The target was a DUF2513 domain-containing protein from Gammaproteobacteria.

Target sequence: MSDIHIEDFYKDVAKILAQLYGCFPRKSILYVEDIAGPDAPDEFGLHSERHQACFGTMVWLAESGYLQYGETIRQEALDQACLTHKGFTLLSTRATFVADGSIDQSAGEHAGETRAALAAEPGRGITYNINQLRQALKSRSSSLIRQTVHQLLLESRHHR

Starting minibinder: SPERERRRRLRRFYRRLQGIPYDYFTELIKYYKARGELGLAMAAAEIRRAYDRELDALIDAAQ

In silico complex, binder last:
């Protein structure tokens, strides 16, 4: 069983990256409400834990080099947000993994090769990382979203 | 909605003009709440709400 706040993190990352890809290279306002949904503030007017977690994810993505922004707006949004070179090239790179409902680690060589080959081969449904991300979001599967985002973050870490 | 988007744009504009004492009080509320000083947390919250009321008044005046 995964921690629920980490499942939210993966969903938020997926939504943030997909939204910024859609307006790239135009700078835009990235609203927390558009990613995490309406806030439920407490009796003091402080943002809910869900809202604060999503805002923290946005800032973490910026600190980690996936997006840039000019300033924050009341912990409600990032102003002038845009994918970085790293973030954009990651999403526009050809997918090395075909997201579905299964994890390929247990598959034999041919199953793993077949999925990777389908993602890489011209004319067999060429798929880019952004397509896999959007497909995972459309599925509403937490495990598929987690798998897709985790692979993306792992790929961007291992530049050699 | 068009109304929601208009208010978002006005909110962005006015926050840039007025600076961010609102965010200072947000952190103050968090500080007092974490220490169990709920009376002080609520007092800070009331001050912060005044910034929201001023913002809404400016937006309403812009019609």
């Amino acid at each position: 069983m995964s921690d629920i706040h980490i499942e939210d993190f993966y969903k938020d990352v997926a939504k943030i990256l997909a939204q910024l890809y859609g307006c790239f290279p135009r700078k835009s306002i990235l609203y927390v409400e558009d990613i995490a949904g309406p806030d439920a503030p407490d009796e003091f007017g402080l943002h809910s834990e869900r809202h604060q977690a999503c805002f923290g994810t946005m800032v973490w993505l910026a600190e980690s080099g996936y997006l840039q922004y000019g300033e924050t707006i009341r912990q409600e949004a990032l102003d002038q947000a845009c994918l970085t070179h790293k973030g954009f090239t990651l999403l526009s790179t050809r997918a090395t993994f075909v997201a579905d409902g299964s994890i390929d680690q247990s598959a034999g060589e041919h199953a793993g090769e077949t999925r990777a080959a389908l993602a890489a081969e011209p004319g067999r449904g060429i798929t880019y990382n952004i397509n896999q991300l959007r497909q995972a979001l459309k599925s509403r599967s937490s495990s598929l979203i987690r798998q897709t985002v985790h692979q993306l973050l792992l790929e961007s870490r291992h530049h050699r | 909605s068009p109304e929601r988007e208009r208010r978002r744009r006005l909110r962005r504009f006015y926050r840039r003009l007025q600076g961010i004492p609102y965010d200072y009080f947000t952190e103050l509320i968090k500080y007092y709440k974490a220490r169990g000083e709920l009376g002080l947390a609520m007092a800070a919250a009331e001050i912060r709400r005044a910034y929201d009321r001023e913002l809404d008044a400016l937006i309403d005046a812009a019609q």

All structures here were modeled, and every effect on binding is a prediction rather than a measurement.

The first step, Q18D, replaced a glutamine in binder helix 1 that had no stable contact with the target. Benchmarked against the starting design, the variant ranked higher for predicted binding and became the current lead. Asp18 formed a salt bridge with target Arg74, and this pairing of opposite charges probably supplied the gain.

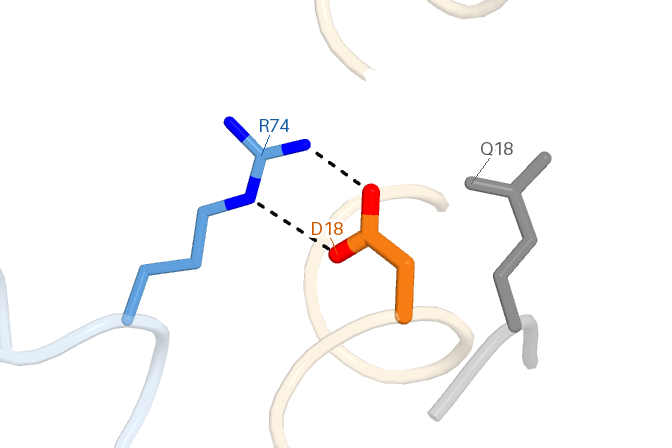
Q18D beside target Arg74, with the old binder overlaid on the new pose, the old side chain gray, the new one orange and the target blue. Throughout, dashed lines are the polar contacts of just the one model drawn; the text goes by what most predictions agree on, which may be fewer bonds.

The binder was next changed by R4H/Y51W, where Arg4 in helix 1 had grazed target Glu33 and Tyr51 in helix 2 had brushed target Arg74. No net effect on binding was predicted, and the lead stood. Neither new ring held a contact, suggesting that those light touches were dispensable or compensated.

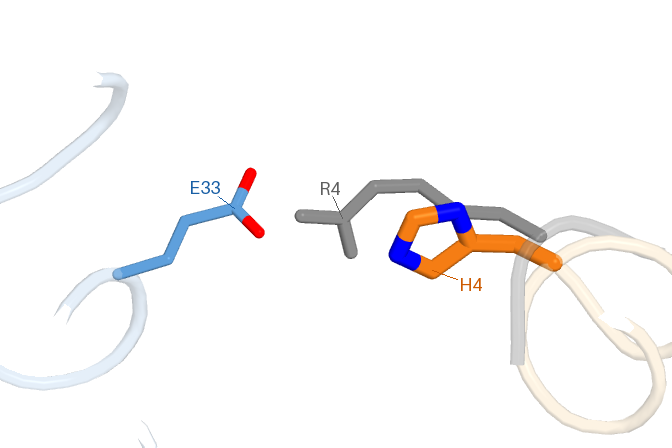
R4H near target Glu33.

R12L/D52K altered Arg12, which lay against target Ile29 and Ile73 and paired with Asp79, and Asp52 in helix 2, which paired with target Arg74. Swapping them in left a weaker predicted binder, which was dropped. Leu12 kept only the Ile73 contact, while Lys52 brought positive charge close to Arg74. Lost salt bridges and repulsion could both have contributed.

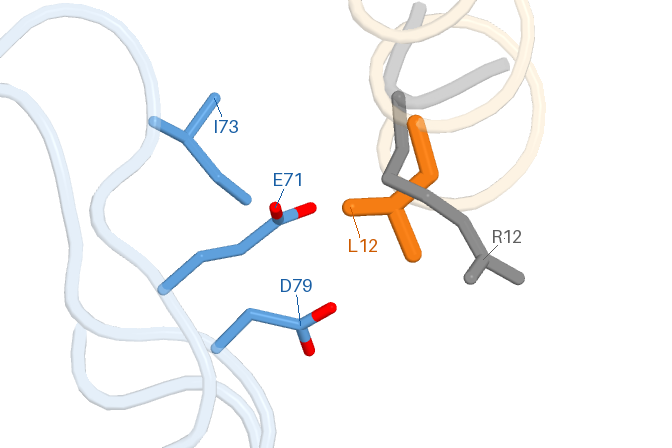
R12L with target Glu71, Ile73 and Asp79, the old binder overlaid on the new pose.

In R8H/I29M, both in helix 1, Arg8 had touched target Tyr31 and paired with Asp34, and binder Ile29 had rested against target Phe44 and Leu46. Against the current lead, the variant ranked about equally for predicted binding and was not kept. His8 met target Tyr31 and Ile73, and Met29 preserved the hydrophobic contacts. Binder Arg4 took over the Asp34 bridge, perhaps offsetting the loss.

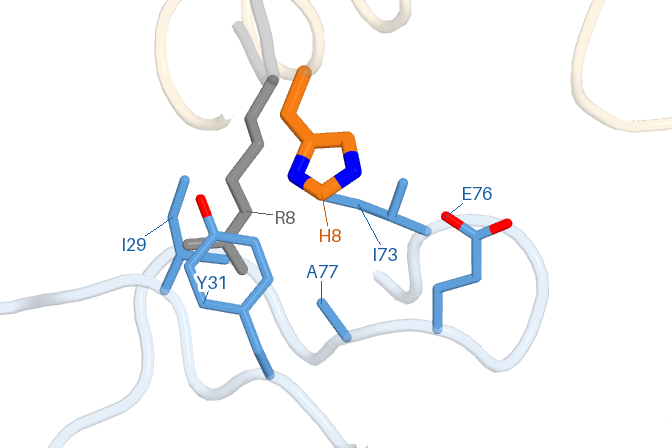
R8H with target Ile29, Tyr31, Ile73 and Glu76, the old binder overlaid on the new pose.

K30E/K33R changed helix 1 where Lys30 leaned on target Leu46 and Lys33 engaged target Asp42 and Phe44. Impaired binding was predicted, so both lysines stayed. The new residues kept the same partners, leaving the decline unexplained by contacts.

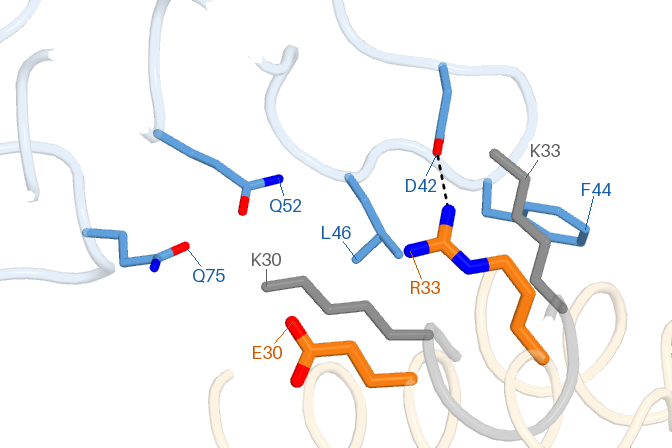
K30E/K33R with target Asp42, Phe44 and Leu46.

A41L/R48V fell in helix 2, where Ala41 sat against target Phe44 and Arg48 hydrogen-bonded to the backbone of target Gly45. The pair left a far weaker predicted binder and was discarded. No reliable bound arrangement emerged. Leucine may have crowded Phe44, and a valine side chain cannot donate a hydrogen bond, but the effects were not separated.

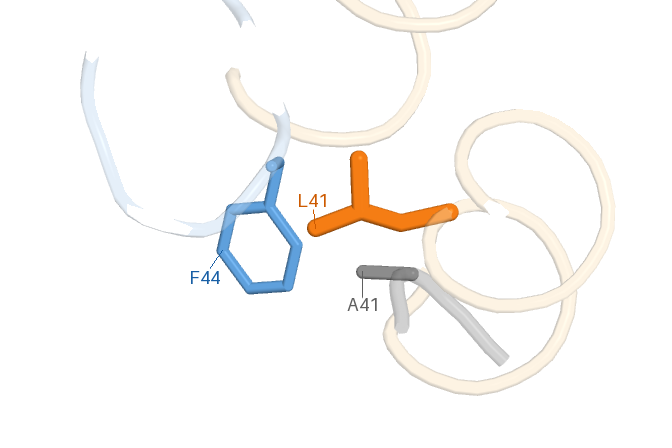
A41L beside target Phe44.

R15N replaced a helix 1 arginine that paired with target Glu76 but also pressed against the like-charged target Arg74. Compared with the current lead, the variant ranked higher for predicted binding and was carried forward. Asn15 hydrogen-bonded to the backbone of target Thr72 and touched Ile73. Relief of repulsion, together with these contacts, probably outweighed the lost salt bridge.

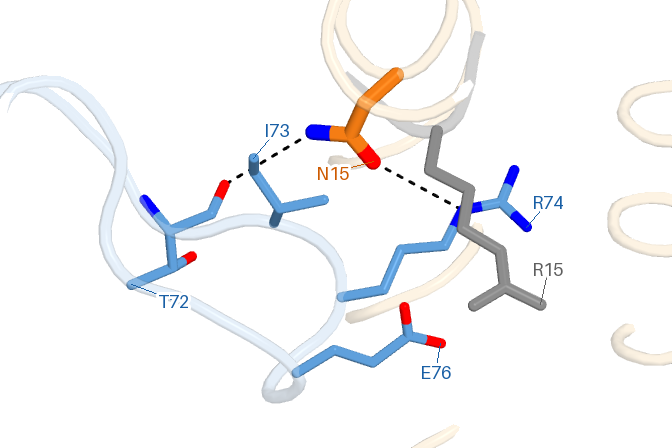
R15N with target Thr72, Ile73, Arg74 and Glu76.

The binder was then changed by R48L alone, at the arginine that reached the backbone of target Gly45. Predicted binding was impaired, and Arg48 was retained. Leu48 found no lasting partner, and binder Glu27 lost its hydrogen bond to target Gln75. The target's loop backbone apparently called for a long hydrogen-bond donor here.

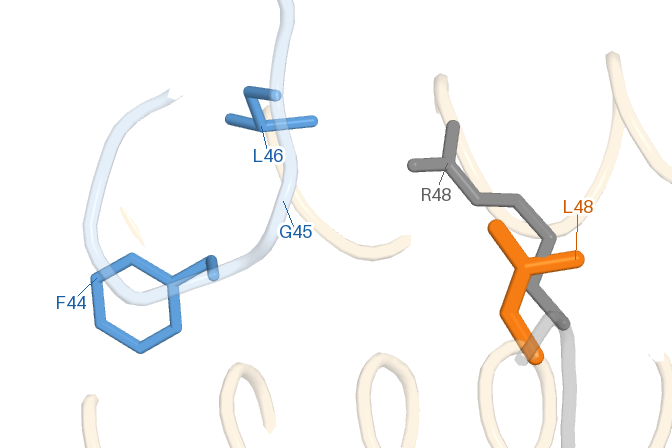
R48L with target Phe44, Gly45 and Leu46.

R8Q revisited Arg8, which now touched target Tyr31 and paired with Glu33 and Asp34. Swapping in glutamine left a weaker predicted binder, and the lead was unchanged. Gln8 met target Tyr31 and Ile73 and hydrogen-bonded to Glu76, while binder Asn15 lost its hold on Thr72 and Ile73. Unlike in the His8 variant, no new bridge to Asp34 appeared, which may explain the difference.

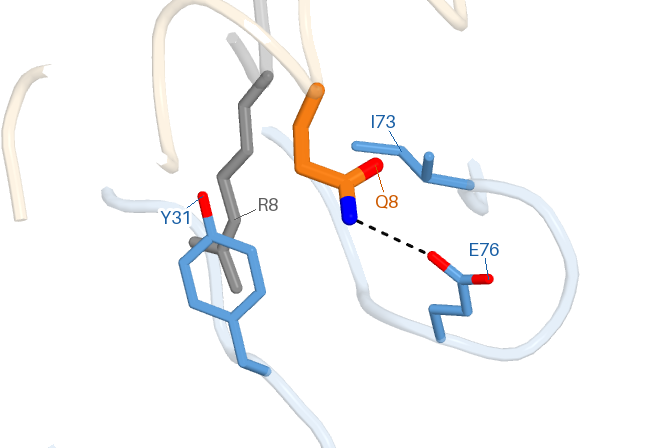
R8Q with target Tyr31, Ile73 and Glu76, the old binder overlaid on the new pose.

G19T/D23N altered helix 1 at Gly19, which had no regular partner, and Asp23, which only skimmed target Thr72, Arg74 and Gln75. Benchmarked against the current lead, the variant ranked far higher for predicted binding and took its place. Both new residues lay against Arg74 and hydrogen-bonded to its backbone, while binder Arg12 took over target Tyr31 and Asp34 from Arg8. Compact polar side chains seemed to suit this loop, though neither replacement could be credited alone.

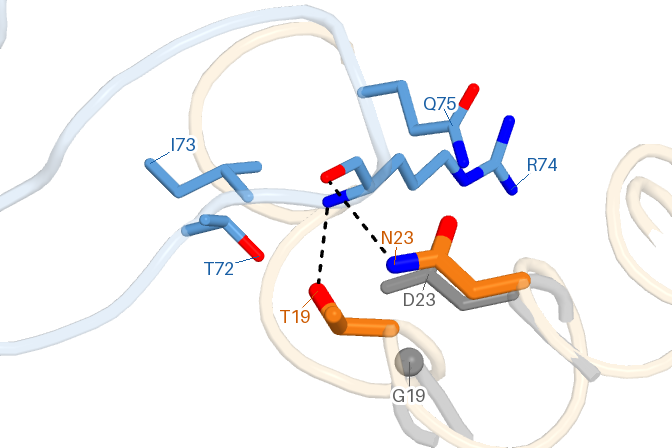
G19T/D23N with target Thr72, Ile73, Arg74 and Gln75.

Y51M changed the helix 2 tyrosine at the fringe of target Arg74. A large impairment of predicted binding followed, and the tyrosine stayed. Met51 made no persistent contact, and binder Arg8, Arg12 and Asn15 lost polar links to target Glu33, Asp34 and Glu76, respectively. Since tryptophan had been tolerated alongside R4H, an aromatic ring may have supported the binder's shape, but direct contacts did not explain the loss.

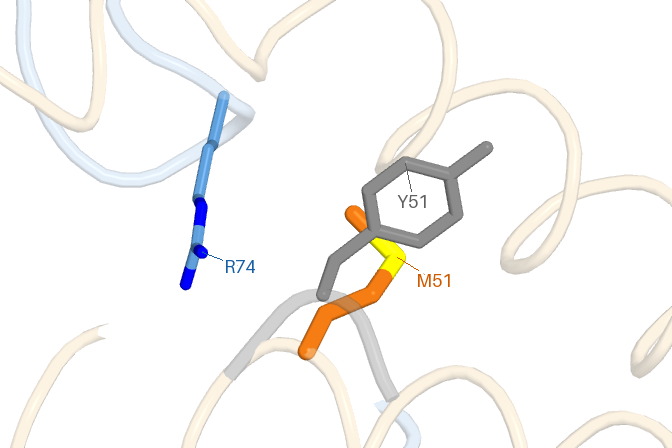
Y51M near target Arg74.

I29M was tried alone, at the binder isoleucine adjoining target Phe44 and Leu46. It left an about equally good predicted binder and was not adopted. Met29 kept both partners, although binder Ala45 lost touch with Phe44. The patch appeared to accept either hydrophobic shape.

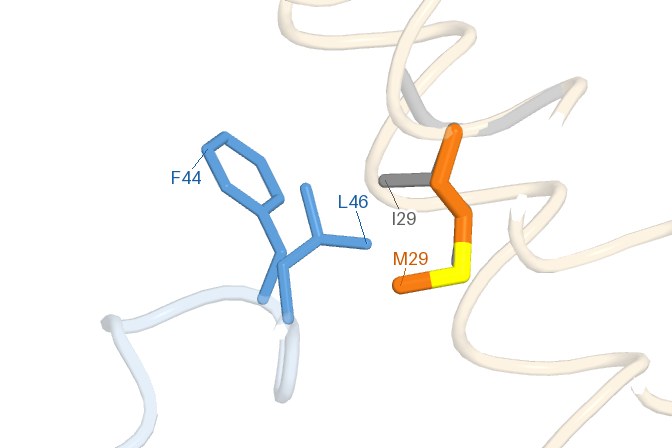
I29M with target Phe44 and Leu46.

T19I/R48E replaced Thr19 and Arg48, which hydrogen-bonded to the target backbone at Arg74 and Gly45, respectively. Against the current lead, the variant ranked far lower for predicted binding and was set aside. It could not be placed on the target with confidence. Neither new side chain was suited to donating a hydrogen bond, so both attachments may have failed together.

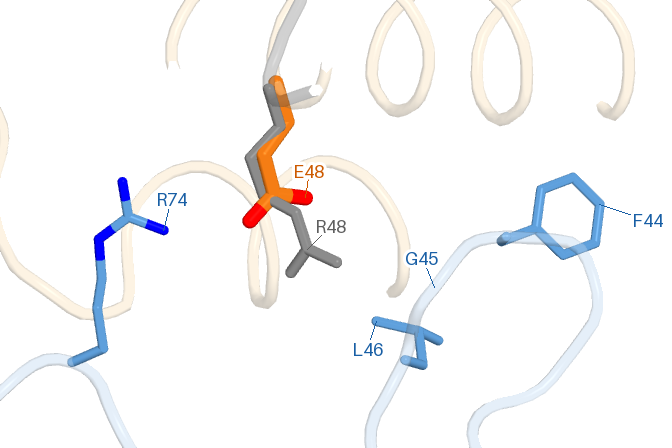
R48E with target Phe44, Gly45, Leu46 and Arg74.

The binder was changed by Y22L at a helix 1 tyrosine that lay along target Arg74 and hydrogen-bonded to it. Severe impairment of binding was predicted, and Tyr22 remained. The modeled complex was too uncertain to assign contacts. Leucine lacks both the hydroxyl and the aromatic face that can attract an arginine's charge, a plausible cause.

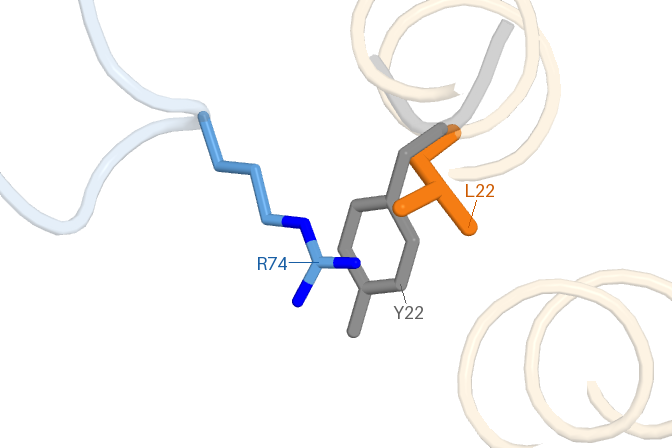
Y22L beside target Arg74.

R16K exchanged a helix 1 arginine that touched target Ile73 and paired with Asp79. Swapping in lysine left a weaker predicted binder, which was not kept. Lys16 retained those partners and added a bridge to target Glu71, but binder Arg8 lost target Glu33, and Arg12 shifted from target Tyr31 to Ile29 and Ile73. That rearrangement may have cost more than the new bridge returned.

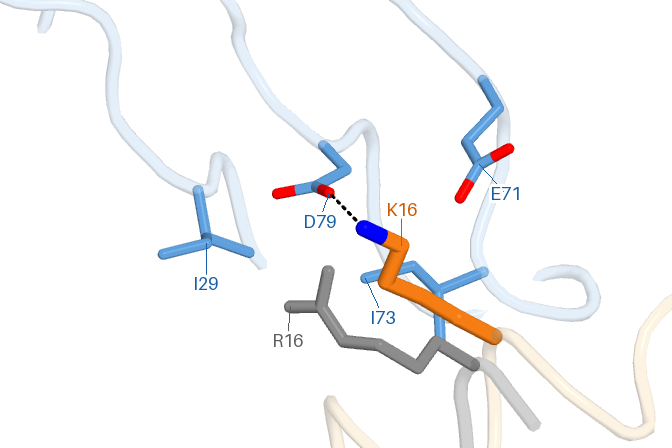
R16K with target Ile29, Glu71, Ile73 and Asp79.

K30R replaced the lysine resting on target Leu46. Compared with the current lead, the variant ranked about equally for predicted binding, so Lys30 stayed. Arg30 kept that contact and hydrogen-bonded to target Gln75, perhaps gaining little because such bonds compete with water.

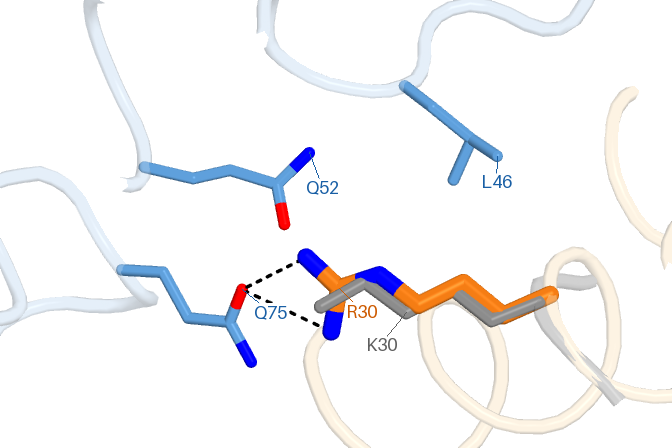
K30R with target Leu46, Gln52 and Gln75.

R12L was then made alone, with Arg12 now touching target Tyr31 and paired with Asp34. Predicted binding was impaired, and the lead held. Leu12 nestled among target Ile29, Tyr31 and Ile73, and binder Arg8 reclaimed Asp34, but binder Tyr22 and Asn23 lost their hydrogen bonds to target Arg74. The hydrophobic fit seemingly came at the expense of the grip on that loop.

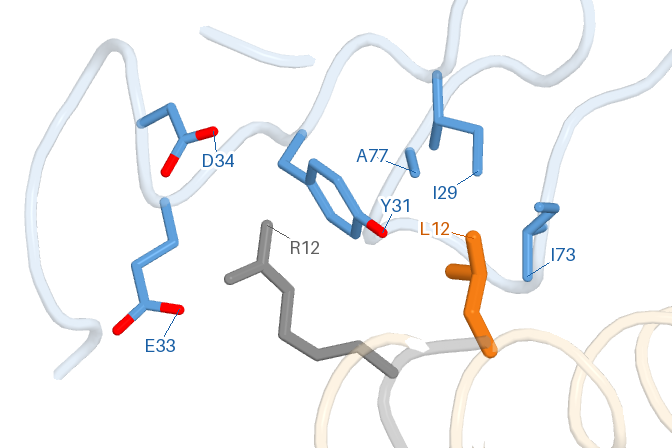
R12L with target Ile29, Tyr31, Asp34 and Ile73.

R11E/K33M altered helix 1 at Arg11, close to the like-charged target Arg74, and Lys33, which paired with target Asp42 and touched Phe44. These replacements left a far weaker predicted binder and were dropped. Glu11 found no stable partner, and Met33 touched target Phe44 and Leu46 without a salt bridge. Binder Arg12 lost its bridge to target Asp34, and Tyr22 and Asn23 their hydrogen bonds to Arg74. Those losses probably outweighed any relief of repulsion, though neither replacement was tested alone.

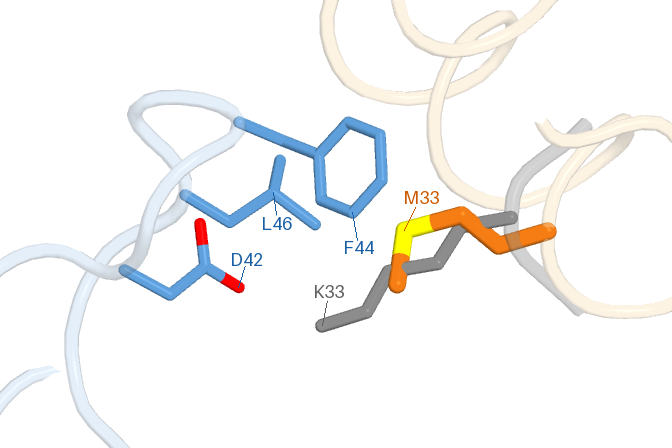
K33M with target Asp42, Phe44 and Leu46.

The best design overall carried R15N/Q18D/G19T/D23N. It ranked far above the start for predicted binding, with a confidently modeled interface.

Final sequence: SPERERRRRLRRFYNRLDTIPYNYFTELIKYYKARGELGLAMAAAEIRRAYDRELDALIDAAQ

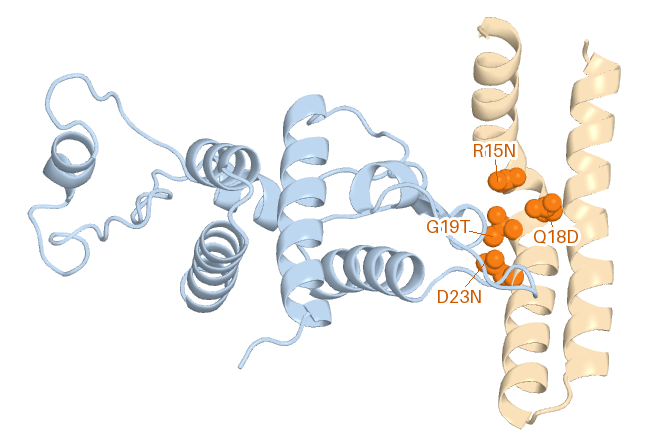
The final complex, with the target pale blue, the binder pale orange and the side chains that differ from the start as orange spheres.

The predictions favored, above all, a binder that surrounded target Arg74. Binder Asp18 and Asp52 supplied opposite charge, Tyr22 an aromatic ring and hydroxyl, and Thr19 and Asn23 compact partners for its backbone, while neutral Asn15 served better than arginine.

At the target loop from Asp42 to Leu46, they favored hydrophobic contact around Phe44, from isoleucine or methionine at binder position 29 along with Ala41, Met42 and Ala45, flanked by the charge of Lys33 and the hydrogen bond of Arg48. Lysine or arginine sufficed at position 30. Arginines at binder positions 8, 12 and 16 suited target Glu33, Asp34 and Asp79, and position 51 appeared to need an aromatic residue.

The predictions disfavored adding positive charge beside target Arg74 and trading polar anchors for aliphatic side chains. Even a replacement that preserved charge and added contacts could lower predicted binding when neighboring interactions shifted.